Substitutions in a minibinder against a MaoC-like protein

The starting design was a 94-residue minibinder modelled against a MaoC-like domain-containing protein from Alphaproteobacteria. It laid its second strand along an exposed strand of the target and rested its first helix against the neighbouring target helices.

Target sequence: MSDPIKVGDKLPESVIGPFDAPSLARYAEVSGDANPLHLDDAVAAAIGLAAPPVHGMKLLAAFEPMLRAWRGDLVIASIAGKFVQPILRGETVRLSGRVLRATENEIFVRLVAYGAARAPGIVGEATLRPGPAT

Starting binder sequence: MVEVIFEAKVELPSLIPLLTLNGSNAEKNFILFGANRVTLSQKSPKIYLVKFEFDNKKDAEKAEKEVEEEVKKSKVLQELKKELGAKYKVYIKG

Predicted structure:
Amino acid sequence: MSDPIKVGDKLPESVIGPFDAPSLARYAEVSGDANPLHLDDAVAAAIGLAAPPVHGMKLLAAFEPMLRAWRGDLVIASIAGKFVQPILRGETVRLSGRVLRATENEIFVRLVAYGAARAPGIVGEATLRPGPAT
Amino acid sequence: MVEVIFEAKVELPSLIPLLTLNGSNAEKNFILFGANRVTLSQKSPKIYLVKFEFDNKKDAEKAEKEVEEEVKKSKVLQELKKELGAKYKVYIKG
């Protein structure tokens, strides 16, 4: 354990991607989500996107390693997210967080993922708790 | 508000395997099964929930079928079933 966590603390930013077509294809195979929206440029273009969007759950899952790098001594009780807009293949993704609530038994963090757009692609939260005292 | 619940009974060291269900609808863009919000949480030591929130039951019913199909297709979830005895349920709540 290190310094106490307090409201307003910013988590270290995590930068991921950009993701290429082979990486999205591998994710589709592993996840079982072969929706052509994420794999086929023509399908993405048909709904007005400049490139296939990255799978939303792939991006939401990326918050877990960010949280563990920040405070791996805490248990992640929940991660939630709202998918506001697509983050596209080829975009650099920035993951950020800020502590909204901190008590002895609970840390509540706001999470945001940005792609190339000024507005966020994902807005979410995580709840963390003290780990086992072994 | 109506929820589709993916319930997993299994002990896991990481949440990432449960965060692999995507099923985005091409006509609706990247939104997971058309859900407004997705939450992964732990209900008890060996029970995890992935909740997909919807505005109405019609969208939730469509999503429930899609989530069930994705659970069957997921290589990660099938390996957890075989290796760790994971048990899965998908249902609507609300």

Along the strand, binder residues Val38, Leu40 and Gln42 formed backbone hydrogen bonds with the target's Gly81, Ile79 and Ala77, respectively. The binder's first helix ran from target Glu64 to Tyr27 and Ser31, and the following loop reached target Phe83 and Pro86. All structures and outcomes described here were computed, so they are plausible predictions that no experiment has checked. Each variant was built on and compared with the baseline, meaning the best design up to that point.

The first variant made the substitution L19S in the binder's first helix, where leucine had rested against target Met57 and Ala61. It was predicted to strengthen binding greatly and became the baseline. Ser19 kept the backbone hydrogen bond to target Tyr27 and the contact with Met57, while binder Asn22 now reached Tyr27. The smaller side chain may have relieved crowding and let its neighbours settle.

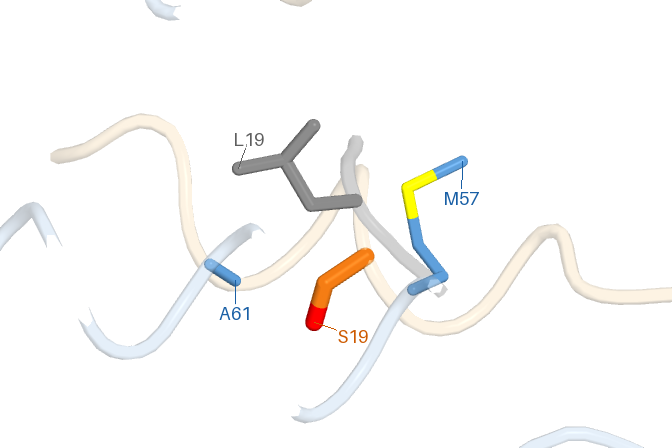
L19S is shown beside target Met57 and Ala61, with the old side chain gray, the new one orange and the target's residues blue. These views use one predicted model apiece and draw its polar contacts as dashes; the text goes by what most predictions agree on, which may be fewer bonds.

Next came R37H, on the binder's second strand. The arginine had lain against target Lys82 and formed a salt bridge with Glu125. Predicted binding weakened sharply, and Arg37 stayed. Histidine touched target Gly81 and Lys82 but made no salt bridge, probably because it is shorter and mostly uncharged at neutral pH.

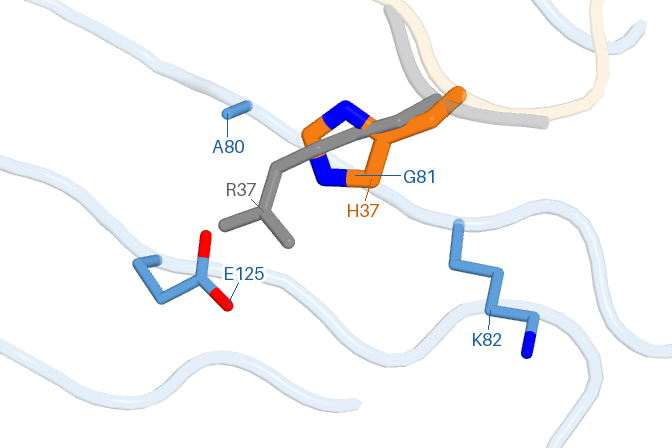
R37H is shown with target Gly81, Lys82 and Glu125.

R37K replaced the same salt-bridging arginine, together with L21M at a loop residue that only grazed target Met57. The pair was predicted to weaken binding and was dropped. Lys37 still bridged to Glu125 and Met21 remained marginal, but binder Ser19 lost its contact with Met57. Arginine's broad, flat charged group may fit better than lysine's amine, although the methionine could also have been responsible.

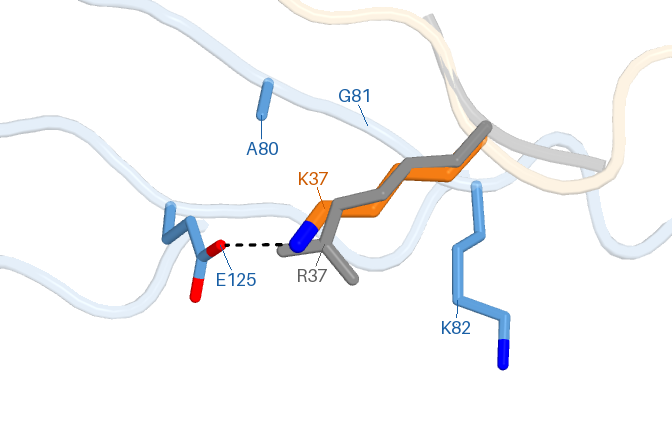
R37K is shown near target Lys82 and Glu125.

E27I put isoleucine in place of a binder loop glutamate that had no consistent partner on the target. Modelled binding was weaker, so the glutamate remained. Isoleucine found no partner either, and binder Asn22 lost its hold on target Tyr27. The direct contacts did not explain the result, though the loop may have shifted.

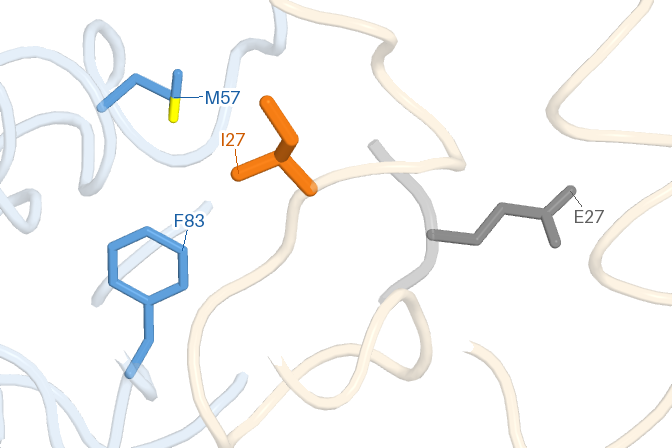
E27I is shown with target Met57 and Phe83, with the old binder laid onto the new pose.

Another variant combined T20Y in the first helix with Q42L on the second strand. Thr20 had touched target Ser31, while Gln42 had bonded to Ala77 through its backbone. Together they were predicted to strengthen binding, and both entered the baseline. Tyr20 spread across target Tyr27, Val30 and Ser31, whereas Leu42 simply kept the backbone bond. The ring's wider coverage was a plausible cause, but this variant alone could not separate the two substitutions.

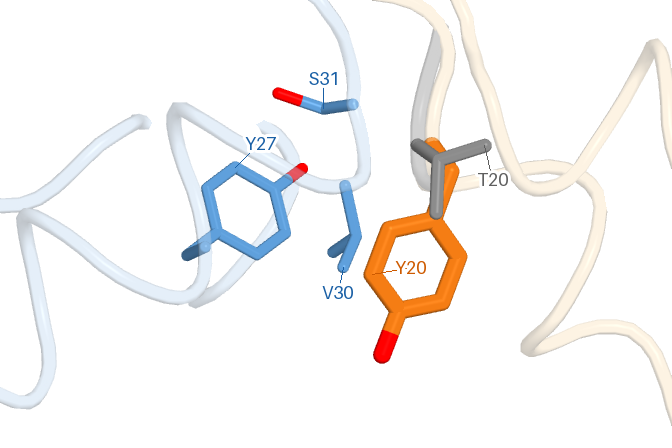
T20Y is shown against target Tyr27, Val30 and Ser31.

L32P changed a loop leucine that sat against target Met57 and Phe83. The prediction was for stronger binding, and the proline was carried forward. It kept those contacts and added target Gly56, while binder Asn22 gained hydrogen bonds to the backbone of Gly56 and Met57. Proline restricts its own backbone, so it may have held the loop in a shape suited to this surface.

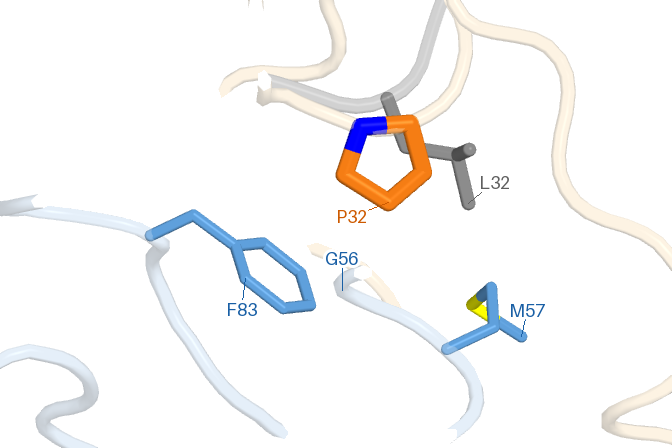
L32P is shown with target Gly56, Met57 and Phe83.

S24Y and F30I were then tried in the same loop. Ser24 had hydrogen-bonded to target Asn35 and His38, and Phe30 had covered Pro53 and the stretch from Phe83 to Pro86. Predicted binding was essentially unchanged, and neither was kept. Tyr24 leaned on target Asn35, while Ile30 touched Ile47 and Pro86. New packing may have offset the lost interactions, or one substitution may have masked the other.

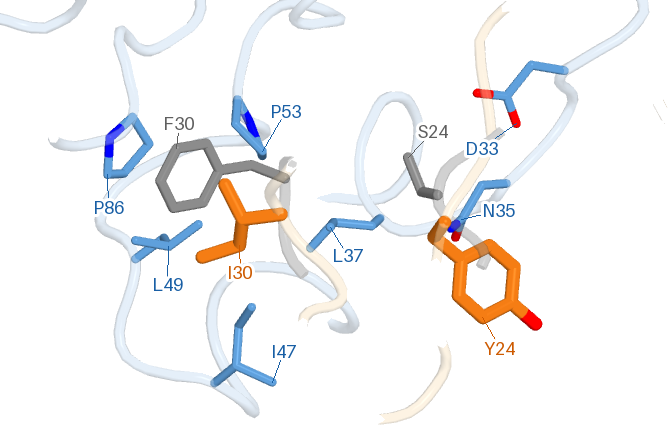
F30I and S24Y are shown among target Asn35, Ile47, Pro53 and Pro86.

The next pair was S41E, at a strand serine touching target Ser78, and E68K, at a glutamate in the second helix with no lasting target contact. It made no appreciable difference to computed binding, so the baseline stood. Glu41 still touched Ser78 and Lys68 stayed clear of the target, leaving neither new charge with a salt bridge across the interface.

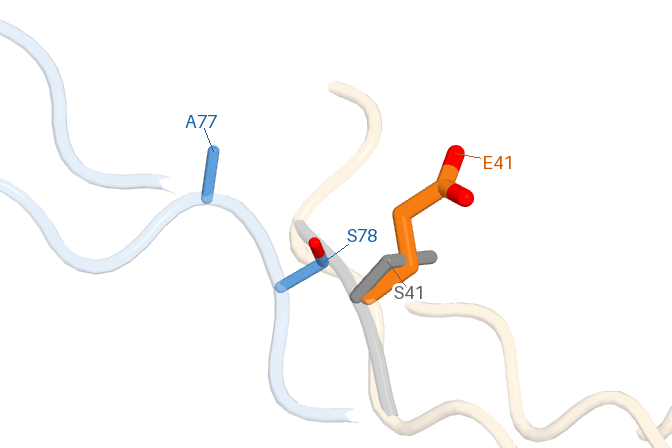
S41E is shown beside target Ala77 and Ser78.

S41E was also tried alone, again replacing the serine next to target Ser78. Binding was predicted to stay about the same, and serine was retained. Glutamate made the same contact, which suggested a tolerant position and argued against E68K having hidden a sizeable effect.

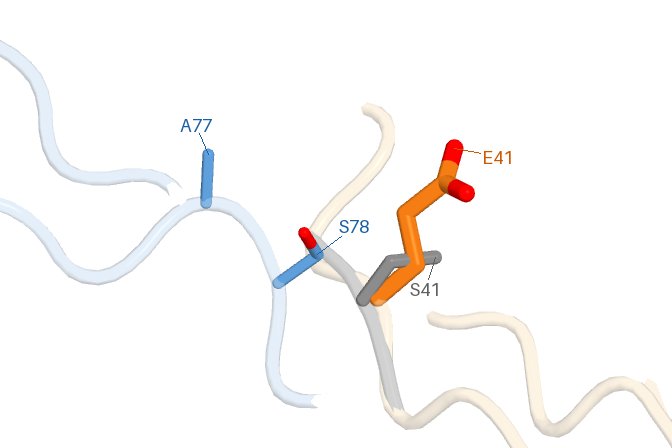
The single substitution S41E is shown with target Ala77 and Ser78.

L42Q restored the starting glutamine where leucine had paired with the backbone of target Ala77. Expected binding hardly moved, and Leu42 remained in the baseline. The hydrogen bond survived, as it needed neither side chain. This reversal pointed to T20Y as the likely source of the earlier joint gain.

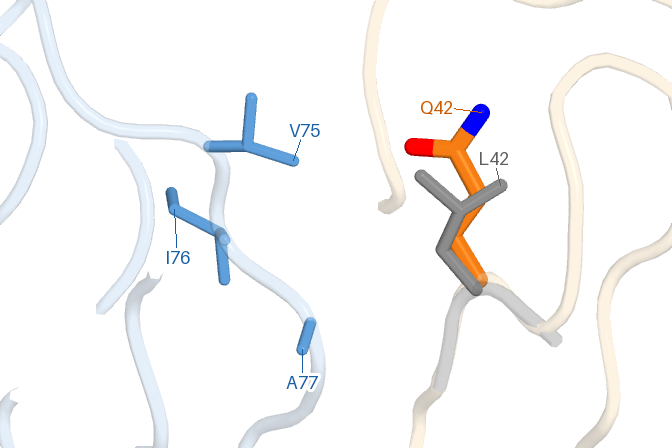
L42Q is shown alongside target Val75, Ile76 and Ala77.

S24R was combined with K75T. Binder Ser24 had bonded to target Asn35 and His38, while Lys75, in the third helix, had formed a salt bridge with Glu29 and a backbone hydrogen bond with Val30. This variant was predicted to weaken binding and was set aside. Arg24 bonded instead to the backbone of target Gly32, and Thr75 only skimmed the surface. Losing the lysine's interactions seemed a likely cost, although neither substitution was tested alone.

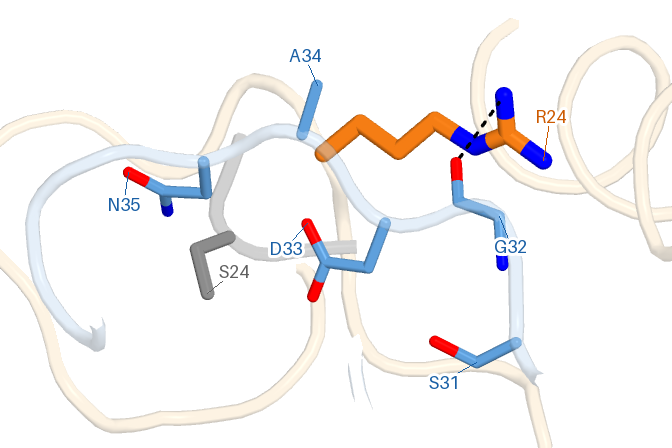
S24R is shown near target Gly32, Asp33 and Asn35, with the old binder laid onto the new pose.

L18S altered a leucine in the first helix that made only glancing contact with target Met57. Binding was predicted to weaken greatly, and Leu18 was kept. Serine was just as peripheral, but binder Ile16 lost its backbone hydrogen bond to target Glu64 and its packing against Glu64 and Pro65. The leucine probably supported the helix from within the binder, showing how a residue can matter with little direct contact.

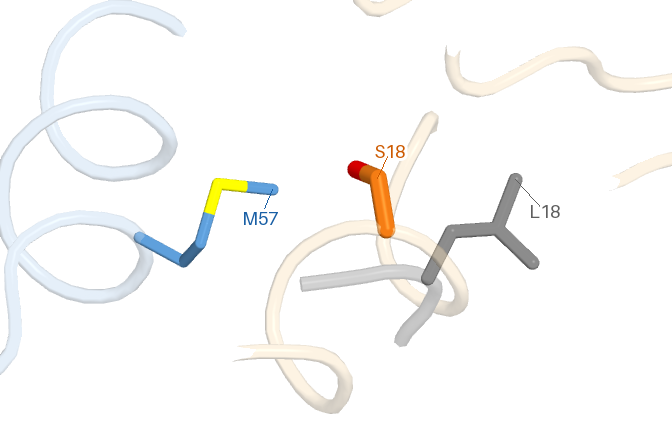
L18S is shown with target Met57.

N22G removed a loop side chain that had touched target Tyr27 and His55 and hydrogen-bonded to Asp33 and the backbone of Gly56 and Met57. The modelled binding stayed roughly level, and the baseline kept Asn22. Glycine made only faint contacts, so the contacts did not explain this tolerance. One possibility is that the asparagine's hydrogen bonds did little more than repay the cost of displacing water.

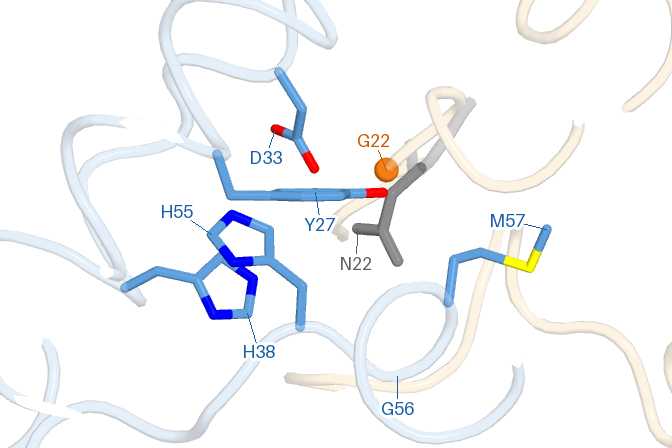
N22G is shown among target Tyr27, Asp33, His55, Gly56 and Met57.

A26D, L40T and E70Q came as a group. In the binder, loop residue Ala26 had lacked a stable contact, strand residue Leu40 had touched target Leu60 and paired with Ile79, and Glu70 in the second helix had brushed target Ser31, Gly32 and Asp33. The group was predicted to strengthen binding and became the baseline. Asp26 lay at the edge of target Asn35, Thr40 kept only the backbone pairing, and Gln70 hydrogen-bonded to the backbone of Gly32. Removing a negative charge near Asp33 may have helped, as may threonine's preference for strands, but no single substitution could be credited.

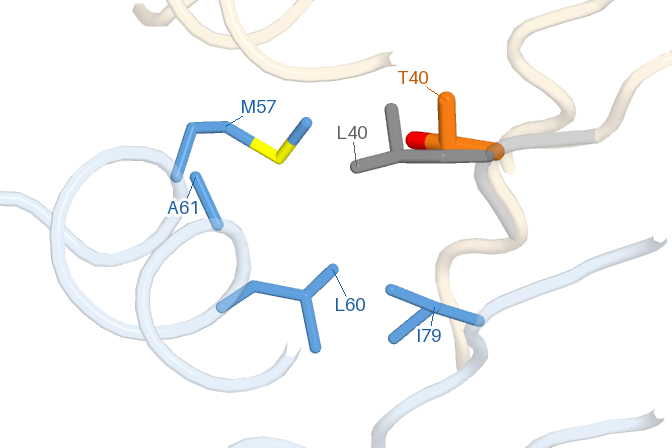
L40T is shown with target Met57, Leu60, Ala61 and Ile79.

L15N was paired with F30V. Leu15, in the first helix, had packed against target Ile79 and made a backbone hydrogen bond to Glu64, while Phe30 had covered Pro53, Phe83, Gln85 and Pro86. A large weakening of binding was predicted, and both were discarded. Asn15 had no stable contact, binder Pro13 and Ile16 lost their bonds to target Arg68 and Glu64, and Val30 touched only Leu37 and Pro53. Since an earlier variant had tolerated losing Phe30, loosening of the helix was the likelier cause, though valine may have contributed.

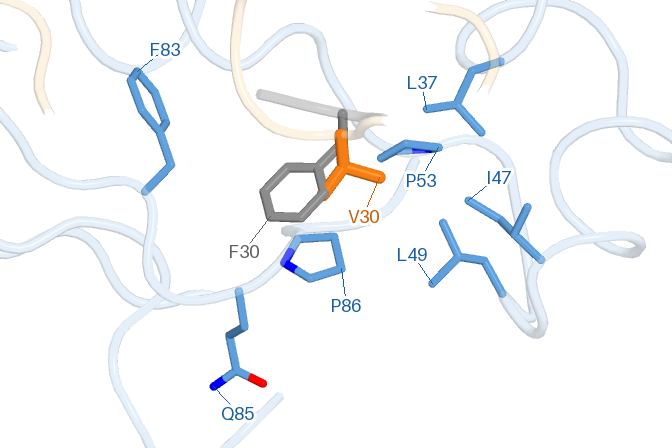
F30V is shown among target Leu37, Pro53, Phe83 and Pro86.

Y20F removed the hydroxyl from the binder tyrosine lying across target Tyr27, Val30 and Ser31. It left predicted binding much as it was, and Tyr20 stayed. Phenylalanine covered the same residues, suggesting that the ring supplied the useful interaction.

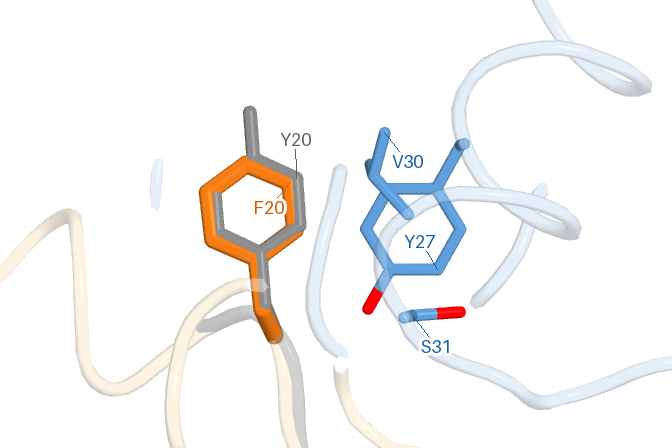
Y20F is shown against target Tyr27, Val30 and Ser31.

The best design overall carried L19S, T20Y, A26D, L32P, L40T, Q42L and E70Q. It was predicted to bind far more strongly than the start, with a confidently modelled interface.

Final binder sequence: MVEVIFEAKVELPSLIPLSYLNGSNDEKNFIPFGANRVTTSLKSPKIYLVKFEFDNKKDAEKAEKEVEEQVKKSKVLQELKKELGAKYKVYIKG

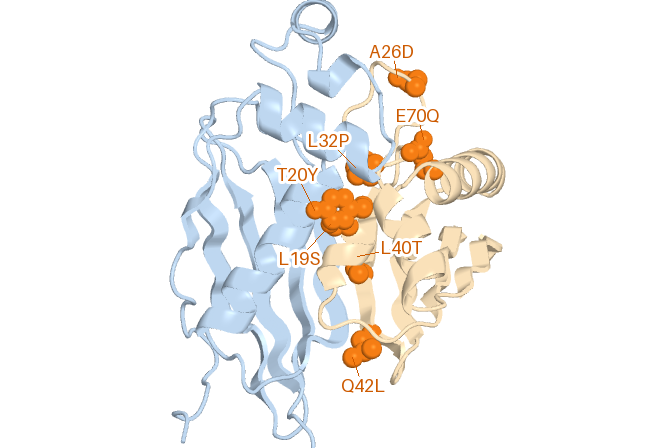
The whole final complex is shown with the target pale blue, the binder pale orange and the side chains that differ from the start as orange spheres.

The predictions favored a binder whose residues 38, 40 and 42 paired through the backbone with the target's exposed strand, with Val38 against target Met57, Leu60 and Phe83, and Arg37 reaching target Glu125. Binder positions 41 and 42 tolerated the side chains tried. In the first helix, the preferred pattern was leucine at 15 and 18, a small residue such as serine at 19, and an aromatic ring at 20 to cover target Tyr27, Val30 and Ser31. The following loop did better with proline at 32, while variants at 22, 24 and 30 brought no gain.

On less direct evidence from combined substitutions, the predictions also favored lysine at binder position 75 beside target Glu29, and neutral glutamine at 70 along with Asp26 and Thr40. They argued against histidine at 37, a bulky leucine at 19, isoleucine in place of binder Glu27, and small polar residues in place of Leu18 and probably Leu15, which appeared to hold the first helix against the target.